# Nanobody variants against a Bacillaceae extradiol dioxygenase

Target, an extradiol dioxygenase from Bacillaceae: MAFTSKNIFINLPVVDLEKSTNFFKELGFEINPQFSDETTSCMIISDHIYAMIMIEESFKGFSKKEIVNTTTSAEAIFCLSAESRDQVDKLVKKALTNGGKPYNDPLDHGFMYIWGFQDVDGHLWEVVYMYEDDEMNQQ

Starting nanobody (both chains numbered sequentially, with no antibody scheme): EVQLVESGGGLVQPGGSLRLSCVGSGRTSSILKMGWYRQAPGQEPEFLARITRTGTTEYADSVKGRFTISRDLAKSTVYLQMDYLKPEDTAVYYCNALLAGVLYEAWGQGTQVTVSS

The predicted pose of the binder on its target:
């Protein structure tokens, strides 16, 4: 039998919780205040998808491994789906004007449109729109 | 996993005081907040007080000024000091912990508090 899971909780270390929380709020993400405090913000990505951003001291309570130095190393790429090409552009442009950094250039594969950014802690994010069949046929 | 065990309940006269304790065990480093609820028979659970690991407190209006929450982080223990108790404070008192990383609430088994002559 294959294992399936209902929820994902992504735990990410951040240097400045207020700055990081405000960055994601500016992008339009909501915070669950019940599961947030001065050390942790529970960021709602969608139903069943959460990012728990937390100060480095708190993160070290979960893992004995070193926290990745995002200036020289990549830990993962978090790719989010979008509802339109415009949503991809708006989200990434908002990130780049609110303290995020460039990661790559927008890329149109004909079947998808994708663009990425680094958040204020250097975590890597991408946003992708998968074209509808009728959109692909007009190409 | 986190387990919570309450203690300190009992019978007390109106105007009296009682101190509840709740000891957490297991993966207590995952505890974000600890708090207290109460439930009288046939009623919905009522939030009373909560404290974060950094010491920030929150109280329900119904108990503000009479109840005081505190903690001992080294022992993963939270306390509820209840003063000027009234018959309407009679309920089962539950300890609750909100866990970082997984959006989970752990609950104790409850301790009975009875305020009567």
């Amino acid at each position: 039998m294959a294992f399936t899971s209902k929820n994902i909780f992504i735990n990410l270390p951040v240097v400045d919780l207020e700055k990081s929380t405000n960055f994601f709020k500016e992008l339009g993400f909501e915070i669950n205040p019940q599961f947030s405090d001065e050390t942790t913000s529970c960021m709602i990505i969608s139903d069943h998808i959460y990012a728990m951003i937390m100060i480095e001291e708190s993160f070290k309570g979960f893992s004995k491994k070193e926290i990745v130095n995002t200036t020289t190393s990549a830990e993962a790429i978090f790719c989010l789906s979008a509802e339109s090409r415009d949503q991809v552009d708006k989200l990434v442009k908002k990130a780049l004007t609110n303290g995020g950094k460039p990661y790559n250039d927008p890329l149109d594969h004909g079947f998808m449109y994708i663009w990425g950014f680094q958040d204020v802690d250097g975590h890597l994010w991408e946003v992708v729109y998968m074209y509808e069949d009728d959109e692909m046929n007009q190409q | 996993e986190v387990q919570l065990v309450e203690s300190g309940g009992g019978l007390v006269q109106p105007g009296g005081s009682l101190r509840l304790s709740c000891v957490g065990s297991g993966r207590t480093s995952s505890i974000l907040k600890m708090g207290w609820y109460r439930q009288a028979p046939g009623q919905e659970p009522e939030f009373l007080a909560r404290i974060t690991r950094t010491g920030t407190t929150e109280y329900a209006d119904s108990v503000k000024g009479r109840f005081t929450i505190s903690r001992d982080l080294a022992k993963s223990t939270v306390y509820l000091q209840m003063d000027y108790l009234k018959p309407e404070d009679t309920a089962v008192y539950y300890c609750n912990a909100l866990l970082a990383g997984v959006l989970y609430e752990a609950w104790g088994q409850g301790t009975q508090v009875t305020v009567s002559s």

All structures and binding outcomes here are computer predictions, not measurements.

## Trial 1

The binder received L32->Y + T52->D + Y104->Q. L32 had rested against target F35, S36 and D37, while T52 grazed target D37 and E38, and Y104 grazed target F35. Predicted affinity decreased sharply, and the binder could not be placed reliably. Crowding by tyrosine or repulsion between aspartate and the target's acidic loop could have been responsible, but the changes were not separated.

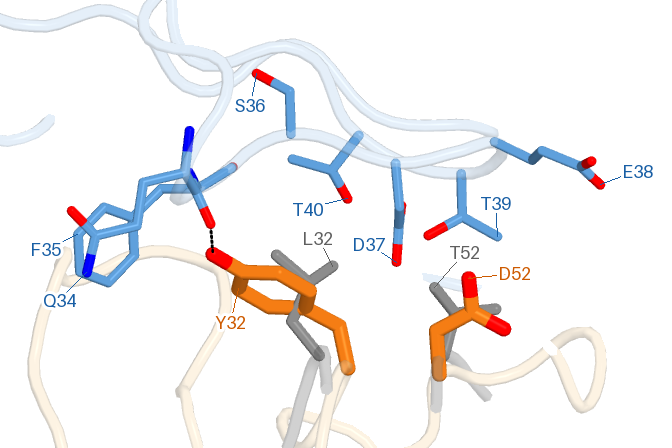
L32->Y and T52->D near target Q34 through T40, with old side chains gray, new ones orange and target residues blue. These views use one predicted model apiece and draw its polar contacts as dashes; the description keeps to bonds found in a majority of the models.

## Trial 2

Next came T52->S + A100->V + G101->R + V102->Y. Binder T52 had lightly touched target D37 and E38, A100 target F62, and G101 target F9, N11 and M52. V102 had sat against target F9. Predicted affinity increased, and this design became the incumbent, the best so far.

V100 now pressed against target T40 and F62, while R101 hydrogen-bonded to target N11 and lay along N11 and F62. S52 remained marginal, Y102 only brushed F9, and binder S30 lost its packing with F62. Larger side chains at 100 and 101 plausibly filled unused space, though neither was tested alone.

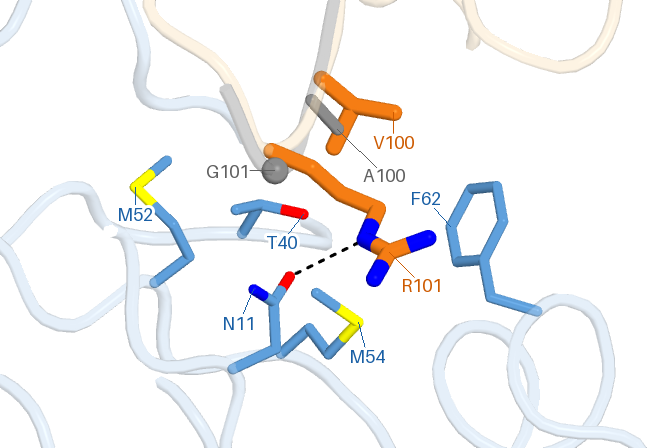
G101->R and A100->V with target N11, T40, M52, M54 and F62.

## Trial 3

L98->F replaced a binder leucine lying against target Q34 and F35. The change decreased predicted affinity. F98 kept both neighbors, but binder R53 lost its salt bridge to target D37, and binder T54 its packing with target E38. The larger ring may have nudged CDR2 away from the acidic loop.

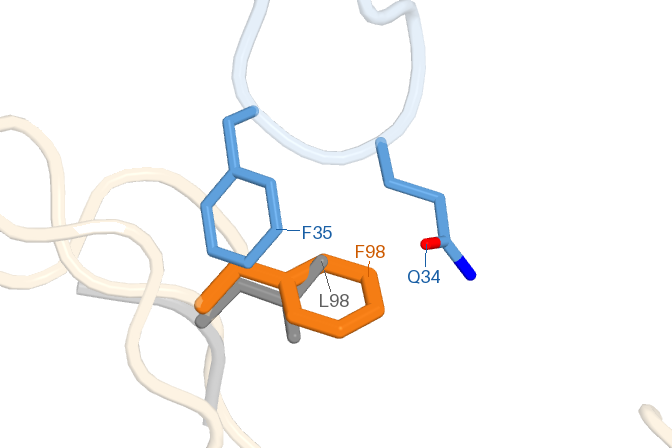
L98->F beside target Q34 and F35.

## Trial 4

Binder Y102, in slight contact with target F9, underwent Y102->R. Predicted affinity was essentially unchanged, so the incumbent stayed. Arginine sat more closely against F9, while binder V100 lost its packing with target T40. The two effects may have offset each other.

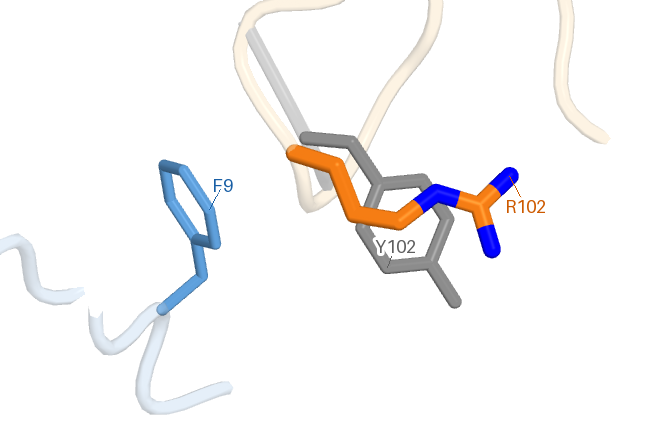
Y102->R beside target F9.

## Trial 5

This trial combined S29->G + T54->D + L99->Y + L103->F. Binder S29 and L99 had grazed target F62 and F35, respectively. T54 had touched and hydrogen-bonded to target E38, and L103 had nestled among target F9, F35, C42, Y50 and M52. A large decrease in predicted affinity followed, with no dependable binding arrangement. An acid facing E38 and a bulky ring in the hydrophobic patch were both possible causes.

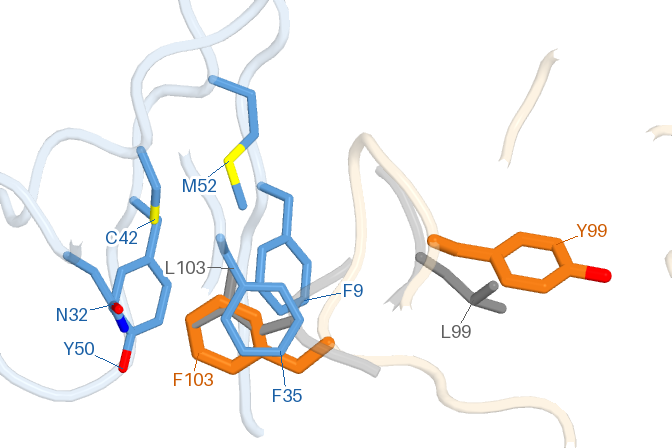
L103->F and L99->Y with target F9, N32, F35, C42, Y50 and M52.

## Trial 6

The changes were S29->G + L103->G + Y104->K. Binder L103 had occupied the patch around target F9, F35 and Y50, whereas S29 and Y104 had only skimmed target F62 and F35. Predicted affinity decreased steeply, and the complex had no well-defined geometry. Removing the side chain at 103 probably left that patch uncovered, although the other changes may have contributed.

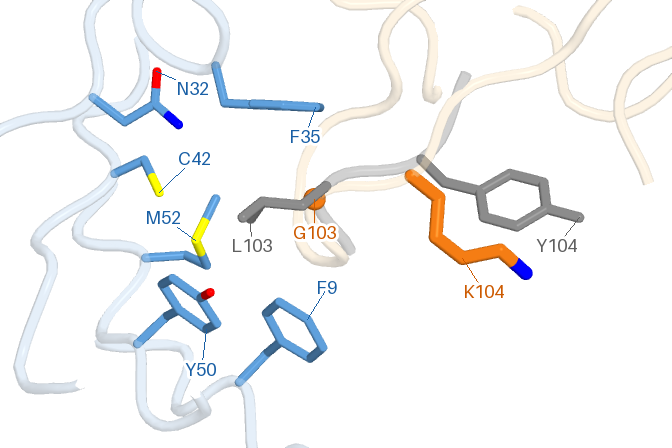
L103->G and Y104->K with target F9, N32, F35, C42, Y50 and M52.

## Trial 7

L98->F + R101->L + Y102->D altered CDR3. Binder L98 had contacted target Q34 and F35, R101 had hydrogen-bonded to target N11 and leaned on F62, and Y102 had brushed target F9. Together they decreased predicted affinity.

L101 retained F62 but lost N11, to which a leucine side chain cannot hydrogen-bond, and D102 stayed peripheral. Binder R53 again lost its salt bridge to target D37. Since L98->F had been unfavorable alone, the cost of losing arginine remained uncertain.

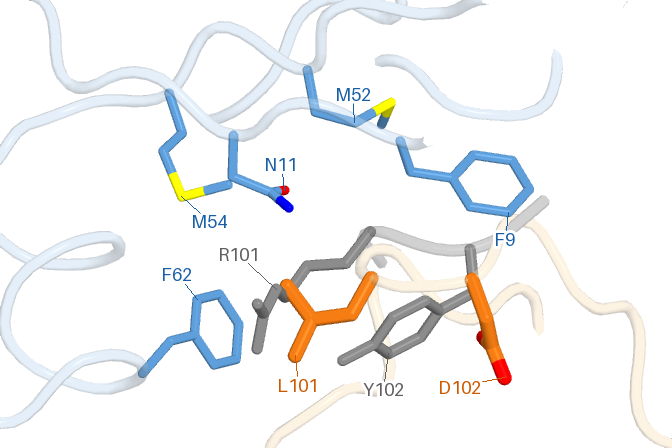
R101->L and Y102->D with target F9, N11, M52, M54 and F62.

## Trial 8

In T54->D + Y102->L + Y104->K, binder T54 had been a hydrogen-bond partner of target E38, while Y102 and Y104 had grazed target F9 and F35. Predicted affinity decreased relative to the incumbent.

D54 put a negative charge next to E38 in place of the hydrogen bond, making repulsion a likely contributor. L102 settled against F9, K104 stayed marginal, and binder V100 lost its packing with target T40.

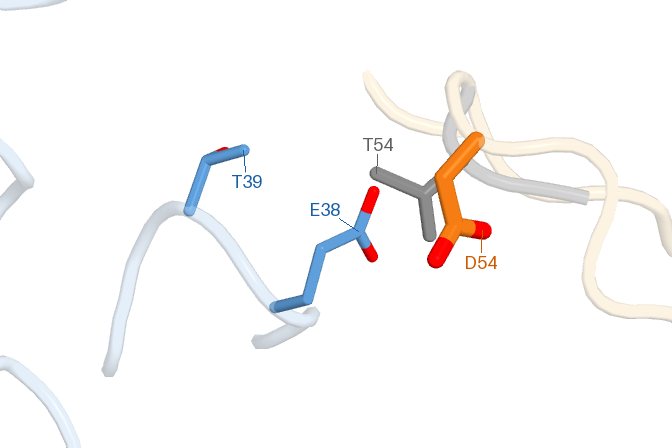
T54->D near target E38 and T39.

## Trial 9

T56->S shortened a binder residue that had hydrogen-bonded to target E38. Predicted affinity held about level, and the change was not kept. Serine preserved the bond through its own hydroxyl, suggesting that threonine's methyl group added little.

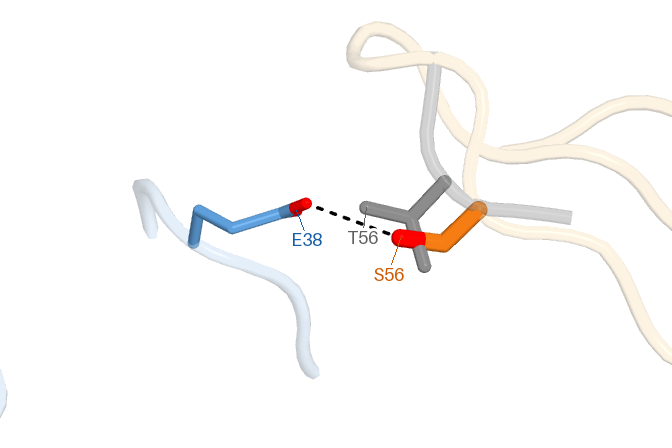
T56->S beside target E38.

## Trial 10

The binder was given L32->Y + R53->N + E105->M. L32 had lain along target F35 to D37, R53 had formed a salt bridge with target D37 and a hydrogen bond with T39, and E105 had skimmed target Q34 and F35. Predicted affinity decreased greatly, leaving no trustworthy placement. Asparagine could not supply arginine's positive charge, but L32->Y, shared with trial 1, was also a suspect.

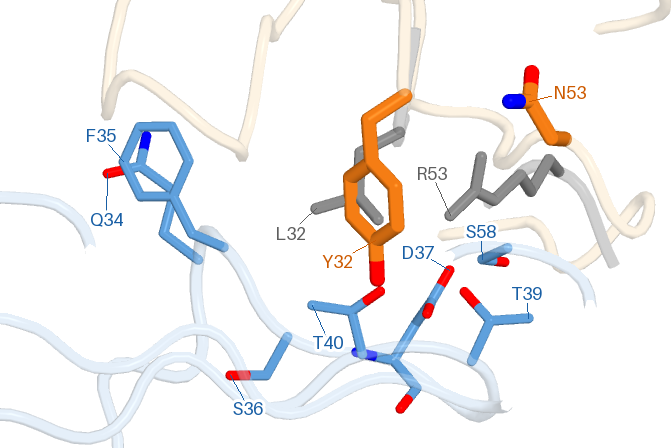
L32->Y and R53->N with target Q34 to D37, T39, T40 and S58.

## Trial 11

L103->P replaced the binder leucine seated among target F9, F35, C42, Y50 and M52. The result was an increase in predicted affinity and a new incumbent.

Proline kept F9, F35 and Y50 but no longer reached C42 or M52. Nearby, binder R101 gained a backbone hydrogen bond to target N11, and binder Y102 and Y104 closed onto F9. Proline restricts the backbone, so it may have held CDR3 in a shape that suited the target's strands while still offering a nonpolar surface.

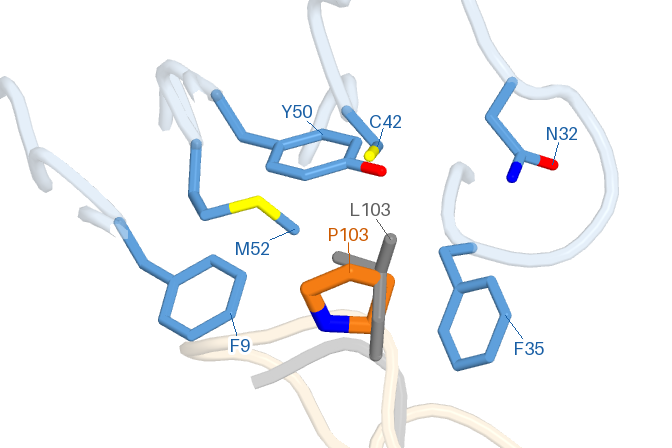
L103->P with target F9, N32, F35, C42, Y50 and M52.

## Trial 12

This variant carried V100->H + P103->L + Y104->F. Binder V100 had touched target T40 and F62, P103 target F9, F35 and Y50, and Y104 target F9. Predicted affinity decreased.

H100 added a hydrogen bond to target T40 and contact with M54, and L103 regained target C42 and M52. However, binder R101 lost its backbone bond to target N11, and binder positions 102 and 104 loosened from F9. This reversed the gains of trial 11, supporting the idea that proline organized the loop.

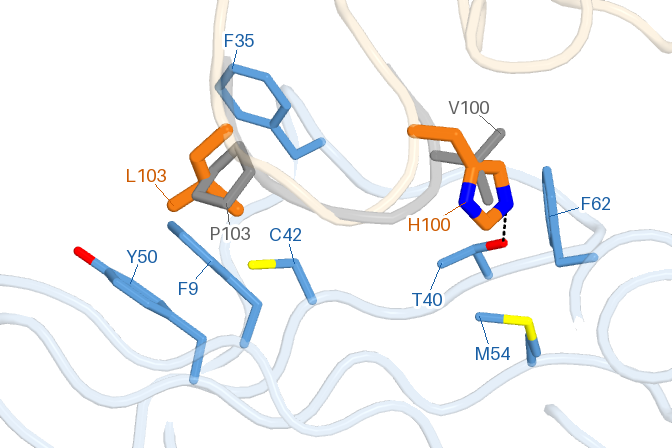
P103->L and V100->H with target F9, F35, T40, C42, Y50, M54 and F62.

## Trial 13

L32->Y was made alone, at the binder leucine lying along target F35, S36 and D37. Predicted affinity decreased sharply, and no reliable complex emerged. Tyrosine was probably too large for a site so close to the target loop. This change might have been enough to explain trials 1 and 10, leaving their other changes unjudged.

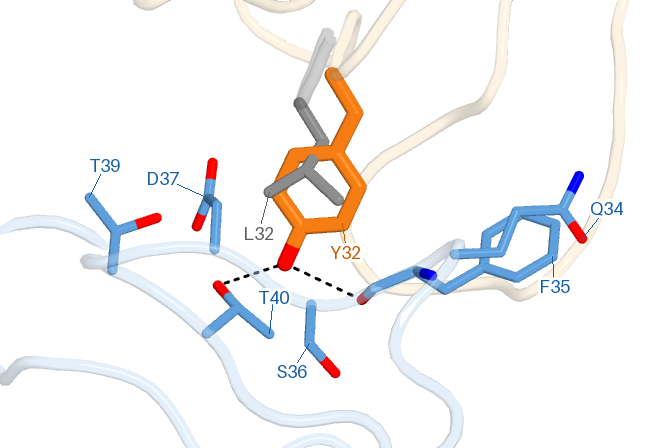
L32->Y with target Q34 to D37, T39 and T40.

## Trial 14

R53->L + L98->Y + V100->I + Y104->R came next. Binder R53 had engaged target D37 and T39, L98 target Q34 and F35, V100 target T40 and F62, and Y104 target F9. The decrease in predicted affinity was large, and the binder's position was unresolved. Leucine could not make arginine's polar bonds, and tyrosine at 98 resembled the unfavorable phenylalanine, but no single cause could be assigned.

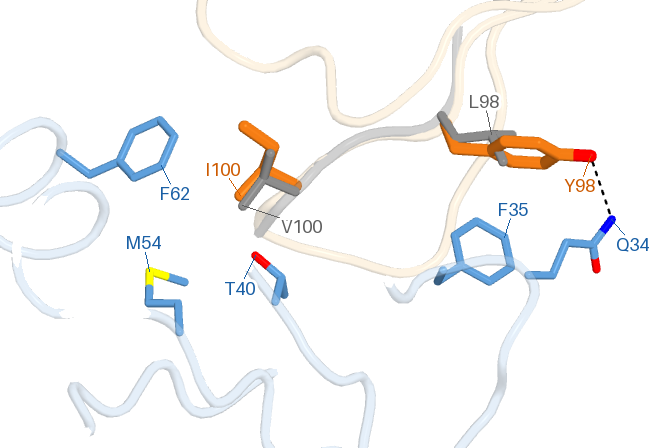
V100->I and L98->Y with target Q34, F35, T40, M54 and F62.

## Trial 15

The changes were L32->G + P103->E + Y104->F. Binder L32 had contacted target F35 to D37, P103 target F9, F35 and Y50, and Y104 target F9. Predicted affinity decreased substantially.

G32 made no lasting contact. E103 lay in the hydrophobic patch and hydrogen-bonded to target N32 and Y50, while F104 stayed on F9. Binder R53 lost its salt bridge to target D37, and V100 its packing with target T40. Losing leucine's surface and placing a charge among nonpolar residues probably outweighed the new bonds.

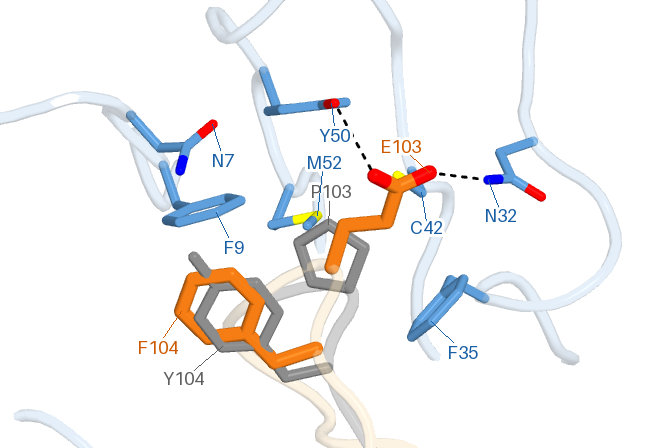
P103->E and Y104->F with target N7, F9, N32, F35, C42, Y50 and M52.

## Trial 16

S30->D + L99->M + Y104->F altered binder residues that had grazed target F62, grazed target F35 and rested on target F9, respectively. Predicted affinity increased, and the variant became the incumbent. Each new residue made much the same contact as its predecessor, so the contacts did not explain the gain, and no individual change could be credited.

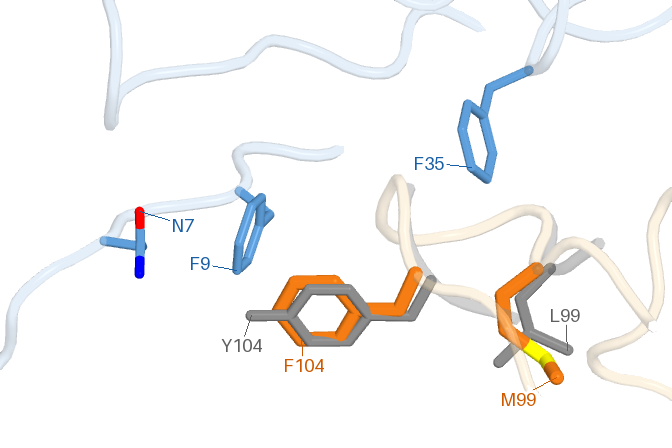
Y104->F and L99->M with target N7, F9 and F35.

## Best design and what the predictions favor

The best design came from trial 16 and carried S30->D + T52->S + L99->M + A100->V + G101->R + V102->Y + L103->P + Y104->F. Its predicted affinity increased greatly over the start, although confidence in the modelled interface was only moderate.

Final sequence: EVQLVESGGGLVQPGGSLRLSCVGSGRTSDILKMGWYRQAPGQEPEFLARISRTGTTEYADSVKGRFTISRDLAKSTVYLQMDYLKPEDTAVYYCNALMVRYPFEAWGQGTQVTVSS

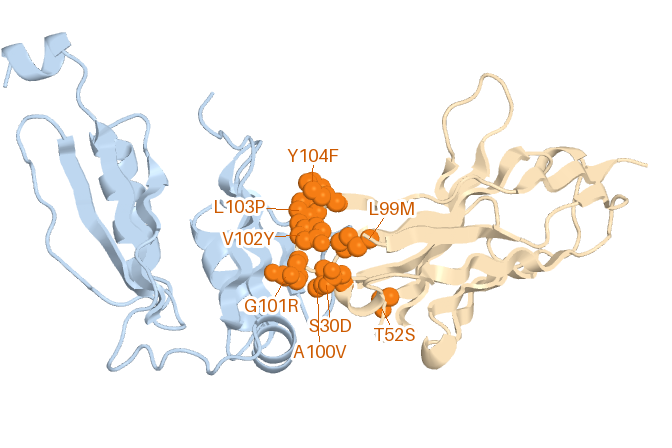
The final complex, with the target pale blue, the binder pale orange and side chains that differ from the start as orange spheres.

The predictions favored a compact, nonpolar CDR3 surface over target F9, F35 and Y50. Proline at binder 103 was preferred to leucine despite its shorter reach, and it was flanked by Y102 and F104 on F9. Position 102 also tolerated arginine. Binder V100 and R101 covered target F62, with R101 also hydrogen-bonding to target N11.

Around target F35, the predictions favored leucine at binder 32 and 98. Binder K33, never varied, hydrogen-bonded to the backbone of target P33, Q34 and S36. The acidic loop appeared to suit hydrogen-bond donors: binder T54 at target E38, threonine or serine at binder 56, and binder R53, which ended bonded to target T39 and T40 rather than D37.

The clearest things to avoid were tyrosine at binder 32 and phenylalanine at 98, each unfavorable on its own. Combined changes also argued, less firmly, against acids facing target D37 and E38, replacing binder R53, glycine at 32, and glycine, glutamate or phenylalanine at 103.